# Substitutions in a minibinder against 6-carboxy-5,6,7,8-tetrahydropterin synthase

The target was 6-carboxy-5,6,7,8-tetrahydropterin synthase from Chitinophagaceae.

Target sequence: MILLTKIFRFEASHAIHEYPGLCKNIHGHSYKLLVSVTNIHPSEMDKKFGFVMDFKALKTLVNIHILDYFDHQLIVSKKYLKEHQNLNGLENIIVWDLEPSAENMILFIQKKLETVLPSNIKLVKLKLFETADSFIELNYD

Starting binder sequence: HPLTLDEVLARYRREFSALLDEVTRRARARSGPGAVASPREFFRVARRRVPRLSTRDRFLALIAYQLRMREEAARAAQ

Modelled complex:
Amino acid sequence: MILLTKIFRFEASHAIHEYPGLCKNIHGHSYKLLVSVTNIHPSEMDKKFGFVMDFKALKTLVNIHILDYFDHQLIVSKKYLKEHQNLNGLENIIVWDLEPSAENMILFIQKKLETVLPSNIKLVKLKLFETADSFIELNYD
Amino acid sequence: HPLTLDEVLARYRREFSALLDEVTRRARARSGPGAVASPREFFRVARRRVPRLSTRDRFLALIAYQLRMREEAARAAQ
């Protein structure tokens, strides 16, 4: 199985409701995201060059649907925002029903990419680093 | 425990003041009086002026900036 992997980087923050007070719950990261895909039908790979997928197409899809959504944003839950209403109306706030844990972020990324990837392309792995030493990984066979 | 917003602002008081002045000046030059910098523009200036800020503390500084600009706009509308 041949995998195409591209690496993406974005800045984001999220509020995890662990402590009283607005700012004690905020975590900010320079995220690194690895997206690995394969062609479901190896015989249908680009016949001229044997590509799994056009690199520019993958770059464009992830930039539009993932990076543009998260980059320079603070993600908060509806519960958190209710307790910190002075954040209402700020330009860079994303409001989720779920707690915006790294686990919930990678599941959001998975769901979005499954929707937008071409039908002949399978998502095989996602790897989301919050720091150089820590990551959440989602694997498919 | 992570620093609060007020603790970050106090720790970087001089740097934060300079950061706000430059961000405000650049936004006014680009888009006129009362303009507010985008988050991306704020981060660009913050990285240059206060490179030692963590990503978390840059987001806290951005939130403080946005709240201050909202308060100033509300006062000007009175």

All structures and binding outcomes described here were predicted by computer, and none was measured in an assay.

1. As a result of L60Q/I63H, predicted affinity decreased relative to the starting binder. On binder helix 3, L60 had rested against target C23 and I26, while I63 had grazed the target's hydrophobic I26, L74, L87 and L90. Q60 hydrogen-bonded to the target I26 backbone and H63 to target S13, but these bonds probably did not repay the cost of putting polar groups in greasy surroundings.

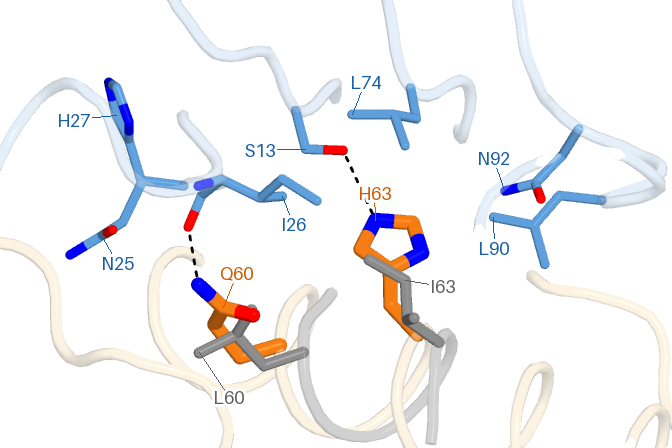
L60Q/I63H near target S13, I26 and L74, with old side chains in gray, new ones in orange and target residues in blue. Only one of the repeated predictions is pictured each time, with dashes for its possible hydrogen bonds; the text goes by what most predictions agree on, which may be fewer bonds.

2. With F43Y/R56V, the target was predicted to be held far more weakly. Binder F43, on helix 2, had contacted target E11 and H72, and R56, on helix 3, had hydrogen-bonded to the target backbone at C23 and I26. The variant could not be placed reliably, so its contacts offered no explanation.

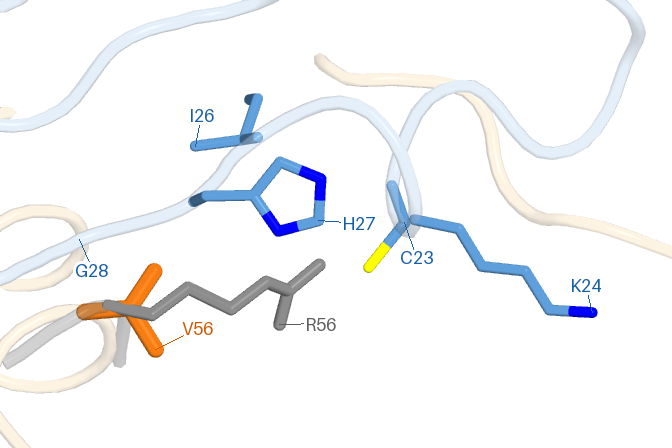
R56V beside target C23, I26, H27 and G28.

3. When S38K/T55V was modeled, the complex was greatly stabilized. K38, in a binder loop, formed a salt bridge with target E91 where serine had made no lasting contact. On helix 3, V55 gave up threonine's hydrogen bonds to target E11 and S30 and nestled against E11, G28 and H29. Valine is similar in shape and may have been cheaper to bury. This variant became the parent sequence.

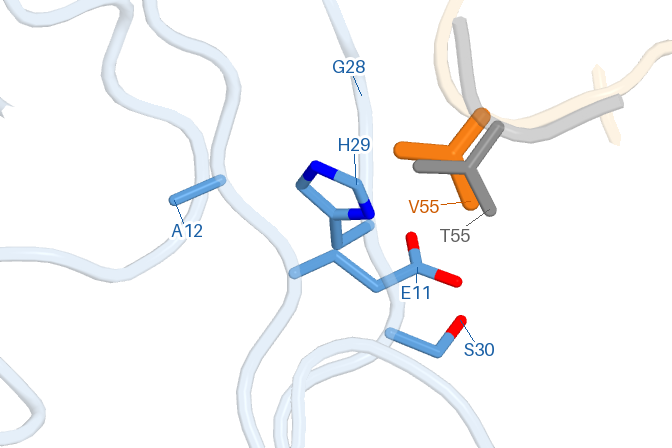
T55V among target E11, G28, H29 and S30.

4. Next came P2L/V8I, and predicted affinity was about maintained. Binder position 2, in the opening loop, remained free of the target, and I8, on helix 1, gained only a glancing contact with target N25. The added hydrophobic bulk apparently had little to rest on, and the parent sequence was kept.

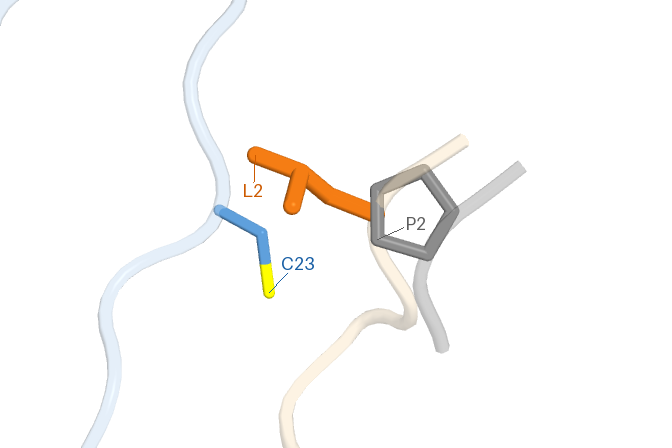
P2L shown with target C23.

5. The effect of P39L/V55M on predicted binding, judged against the parent sequence, was a large reduction. Binder P39, on helix 2, had lain against target E91 and N92, and V55 against target E11, G28 and H29. Either larger side chain might have crowded its site, but no trustworthy arrangement of the complex emerged to show this.

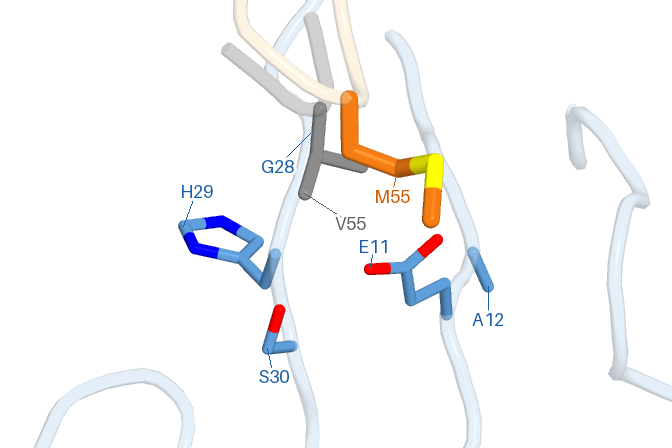
V55M laid onto the parent sequence's pose, near target E11, G28 and H29.

6. With R56Q/R70W, the target was predicted to be held about equally tightly. Binder Q56 kept the hydrogen bond to the target I26 backbone and added one to G28. Farther along helix 3, W70 traded arginine's bonds to the backbone of target N86 and N88 for packing against N86 and G89. Gains and losses may have canceled, and neither substitution was retained.

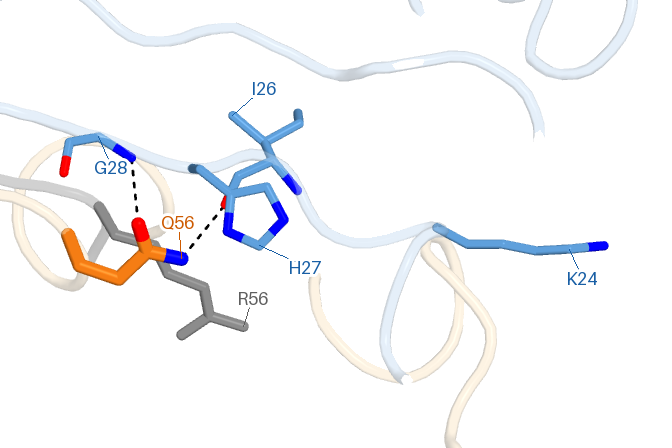
R56Q beside target I26, H27 and G28.

7. After P2E/K38S, predicted affinity roughly held, and the parent sequence stayed. Binder E2 only brushed target G21 and L22, while restoring S38 removed the salt bridge to target E91. That bridge therefore seemed dispensable, which pointed to T55V as the main contributor in variant 3, unless E2 was compensating here.

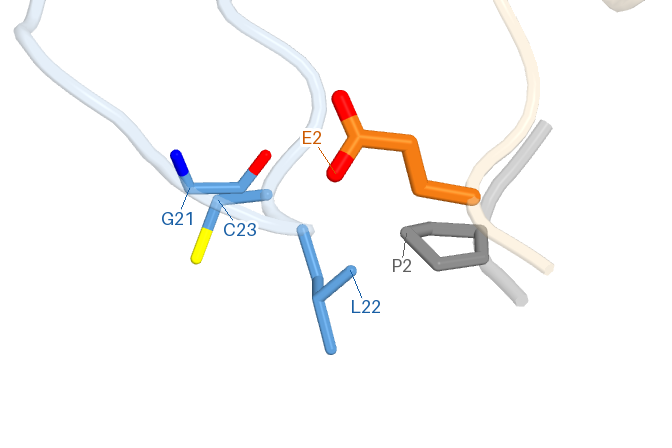
P2E near target G21, L22 and C23.

8. When L62D/I63S was modeled, the complex was severely destabilized. On binder helix 3, L62 had leaned on target N92 and I63 had faced the hydrophobic patch around target L74 and L90. The new binding geometry was uncertain, but a carboxylate and a small hydroxyl would plausibly cover this surface poorly.

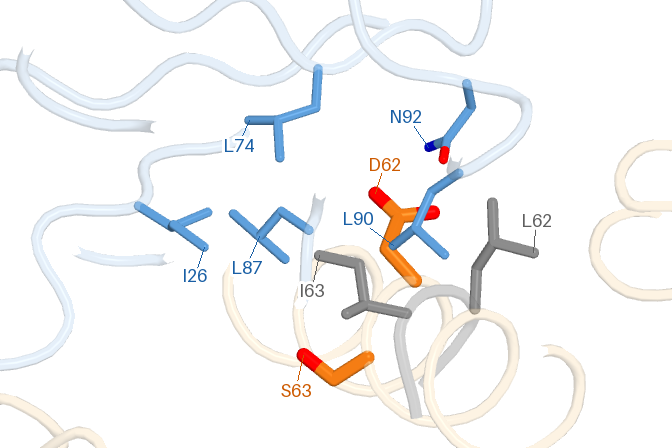
L62D/I63S laid onto the parent sequence's pose, near target I26, L74, L90 and N92.

9. The next variant carried R40T/V55M, and predicted affinity worsened sharply. On binder helix 2, T40 lost arginine's contact with target H72, while M55 kept target E11 but left G28 and H29. The binder shifted, losing contacts with target H84, N86 and E91 and gaining others around N25 and I26. Together with variant 5, this suggested that methionine was too long for position 55.

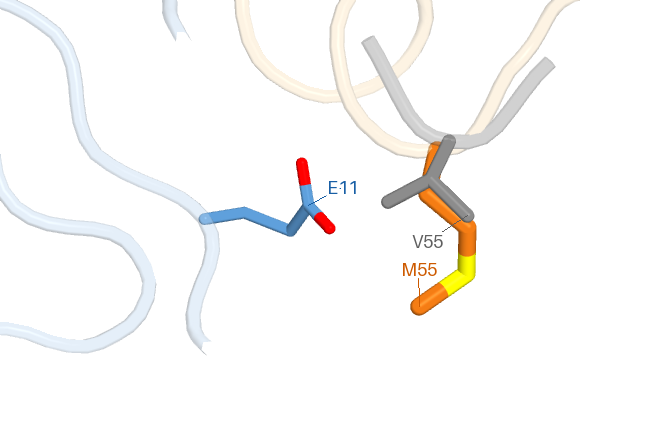
V55M near target E11, with the old binder laid onto the new pose.

10. The effect of L5I/R56P on computed binding was a large reduction. On binder helix 1, I5 kept leucine's contact with target H84 but exchanged L87 for I26. P56 touched target G28 and lost the hydrogen bond to the I26 backbone. Proline has no hydrogen-bond donor and constrains the chain, and either property could have mattered.

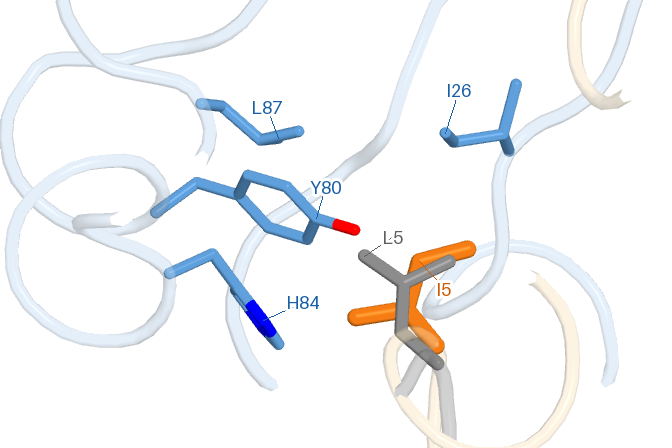
L5I among target I26, Y80, H84 and L87.

11. As a result of V55F/R56M, predicted affinity fell steeply. Binder F55 left target G28 and H29 for A12 and H72, while still touching E11. Binder F59 lost target E11 and A12, and binder R47 lost its salt bridge to E11, as though the new ring had displaced its neighbors. M56 contacted target I26 without arginine's hydrogen bond.

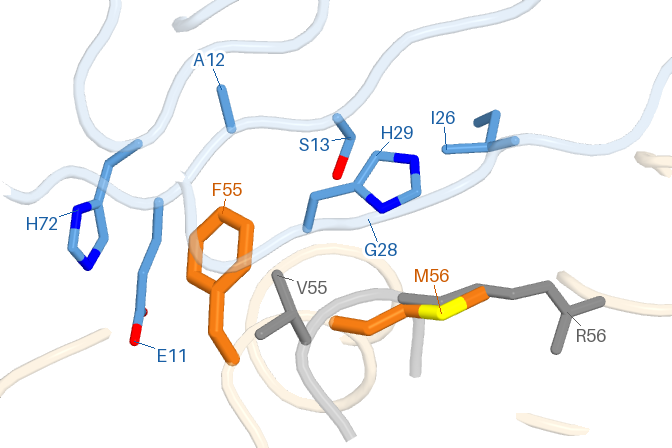
V55F/R56M near target E11, A12, I26 and H72.

12. With R56S/R58Y, the target was predicted to be held more tightly. Binder S56 sat against target H27 and hydrogen-bonded to the backbone of G28 instead of I26. Binder L60 and I63 both closed onto target I26, perhaps because the short serine left room. Y58, also on helix 3, gave up arginine's salt bridge to target E11 and found no stable partner. This variant became the parent sequence.

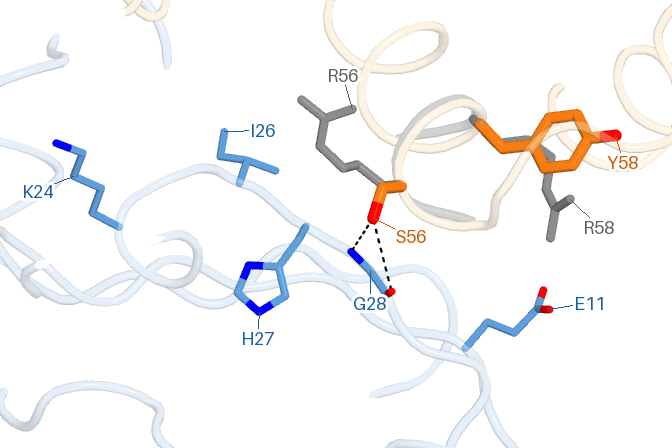
R56S/R58Y shown with target E11, I26, H27 and G28.

13. When V8Q/S56R was modeled, the complex was destabilized. Binder Q8 merely skimmed target N25. R56 returned to the target I26 backbone, binder I63 lost its contact with I26, and binder R47 lost its bridge to target E11. Since Y58 was still present and position 8 had seemed unimportant, serine probably accounted for the preceding gain.

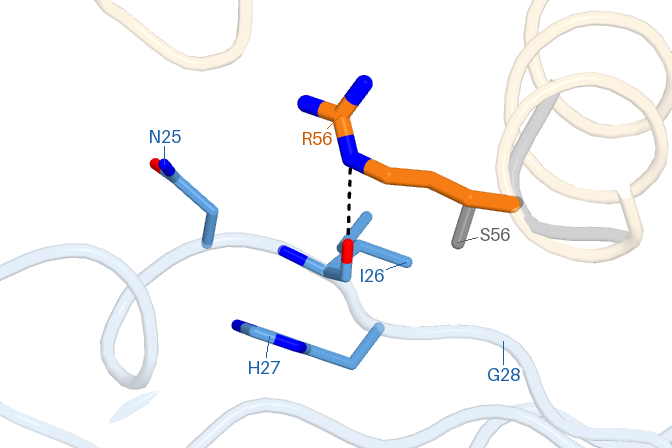
S56R beside target N25, I26, H27 and G28.

14. Then came I63V/R70Y, and predicted affinity was much worse. The shorter binder V63 touched target L90 in place of I26. Y70 lay against target G89, without arginine's bonds to the N86 and N88 backbone. Losing those bonds had been tolerated in variant 6, so suspicion fell on the valine, although the two substitutions were not separated.

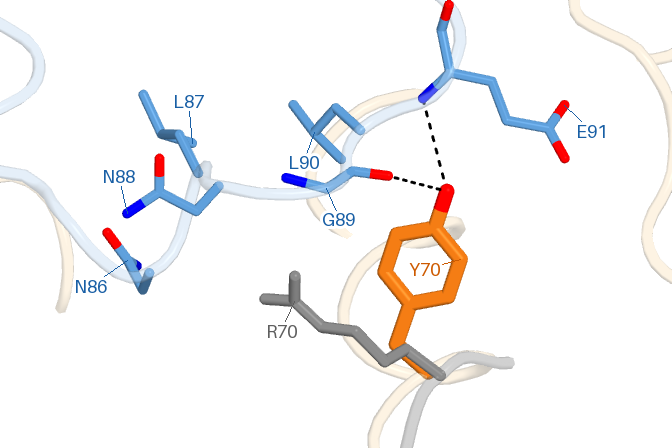
R70Y beside target N86, N88, G89 and L90.

15. The effect of K38Q/S56P on predicted binding was a large reduction. Binder Q38 lost the salt bridge to target E91. P56 still touched target G28 but no longer hydrogen-bonded to it, and binder I63 came away from target I26. Given how little the bridge had seemed to matter in variant 7, proline was the likelier cause.

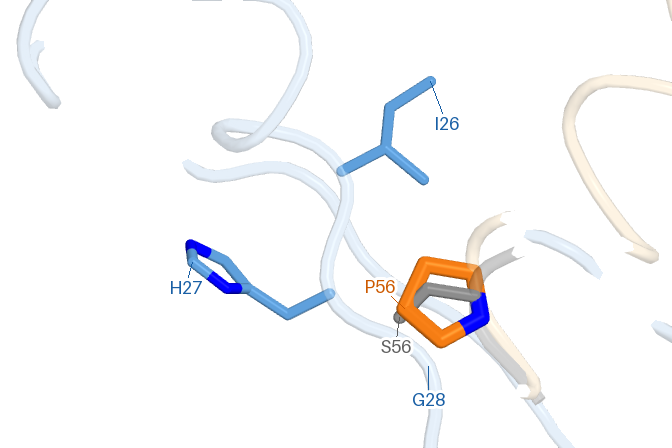
S56P beside target I26, H27 and G28.

16. As a result of L5I/I63V, predicted affinity decreased greatly. Binder L5 had fitted among target I26, H84 and L87, whereas I5 made no persistent contact, and neighboring D6 lost its hydrogen bond to target N86. V63 again exchanged target I26 for L90. Both substitutions preserved hydrophobicity, so this patch appeared sensitive to branching and length.

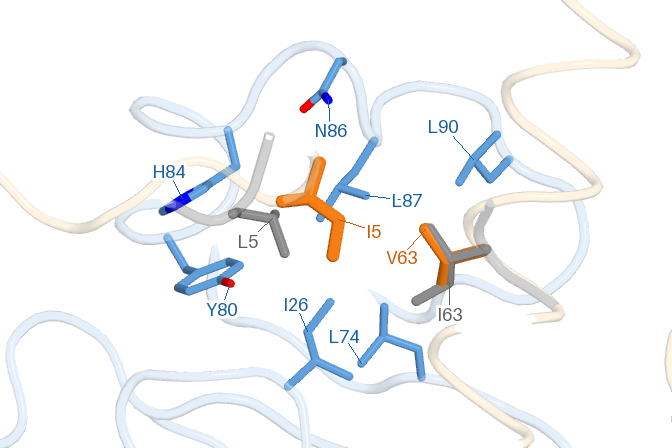
L5I/I63V near target I26, H84, L87 and L90.

17. With P39L/F43H, the target was expected to be held much more weakly. Binder L39 kept target N92 and added H72, while H43 kept phenylalanine's contact with target H72 and hydrogen-bonded to it and to E11. These added contacts did not explain the loss. Proline's rigidity or phenylalanine's nonpolar ring may have been worth more than the new interactions.

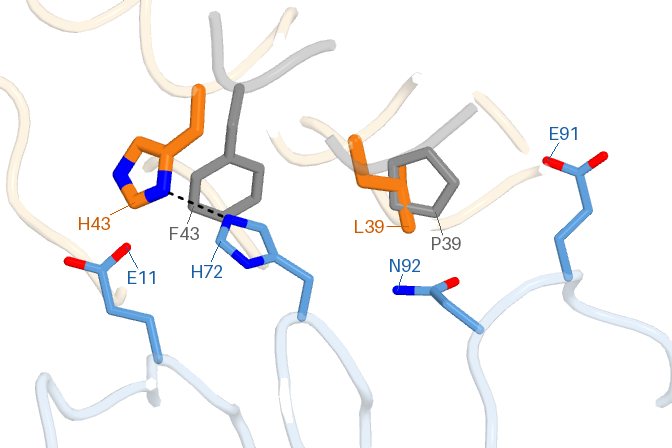
P39L/F43H near target E11, H72, E91 and N92.

18. When F59M/L60I was modeled, the complex was stabilized. On binder helix 3, F59 had covered target E11, A12, S13 and H72. M59 kept S13 and reached target I26, Q73 and L74, while I60 stayed on I26 as leucine had. The flexible methionine may have suited this more hydrophobic spot, though its share was not isolated. Binder R40 lost its salt bridge to target D71, yet this variant became the parent sequence.

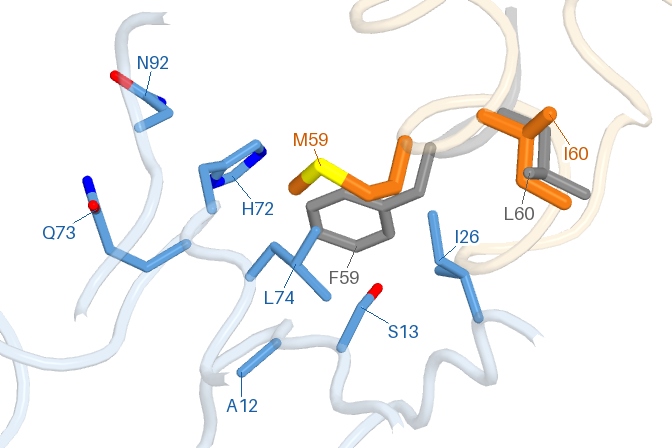
F59M/L60I among target S13, I26, H72, Q73 and L74.

19. R47S/Q66Y followed, and predicted affinity worsened. On binder helix 2, S47 lost arginine's salt bridge to target E11 and hydrogen bond to H72. On helix 3, Y66 spread over target L90, E91 and N92 but lacked glutamine's bond to the E91 backbone. Binder K38 and P39 also lost their hold on that target loop, so either substitution could have been responsible.

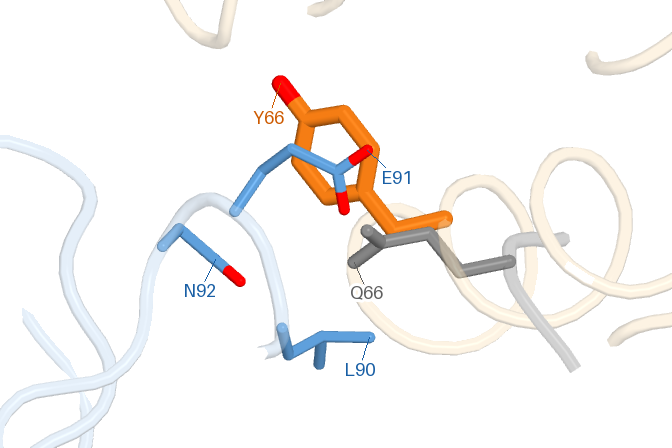
Q66Y beside target L90, E91 and N92.

The best design was variant 18, which carried S38K/T55V/R56S/R58Y/F59M/L60I. It was predicted to bind far better than the starting binder, and its interface was modeled with confidence.

Final binder sequence: HPLTLDEVLARYRREFSALLDEVTRRARARSGPGAVAKPREFFRVARRRVPRLSVSDYMIALIAYQLRMREEAARAAQ

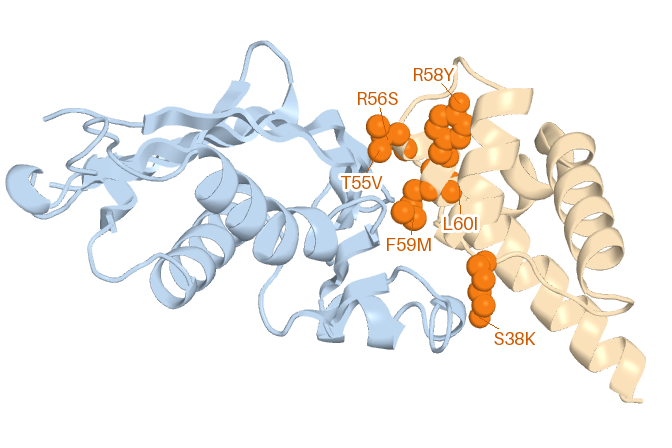
The whole final complex, with the target in pale blue, the binder in pale orange and side chains that differ from the start as orange spheres.

The predictions favored a hydrophobic face of closely matched shape along binder helix 3. Position 55 did best with a compact valine against target E11, G28 and H29. Binder M59, I60, I63 and L67 together covered target I26, L74, L90 and I93, and L5 from helix 1 extended that cover to target Y80, H84 and L87. On helix 2, the favored residues were P39 against target E91 and N92, and F43 against target H72.

Around this core, the predictions favored polar side chains able to reach the target backbone, especially a small donor at binder position 56, where serine bonded to target G28. Binder Q66 and R70 bonded to the backbone of target E91 and of N86 and N88, respectively, although tryptophan at 70 was tolerated once. The salt bridge from binder R47 to target E11 looked worth keeping, whereas those from binder positions 38, 40 and 58 appeared expendable.

The predictions disfavored variants with methionine or phenylalanine at binder position 55, side chains lacking a donor at 56, shorter or polar residues at 63, isoleucine at 5, leucine at 39, or more polar rings at 43. Because the substitutions came in pairs, these preferences remained inferences, best supported where the same pattern recurred with different partners.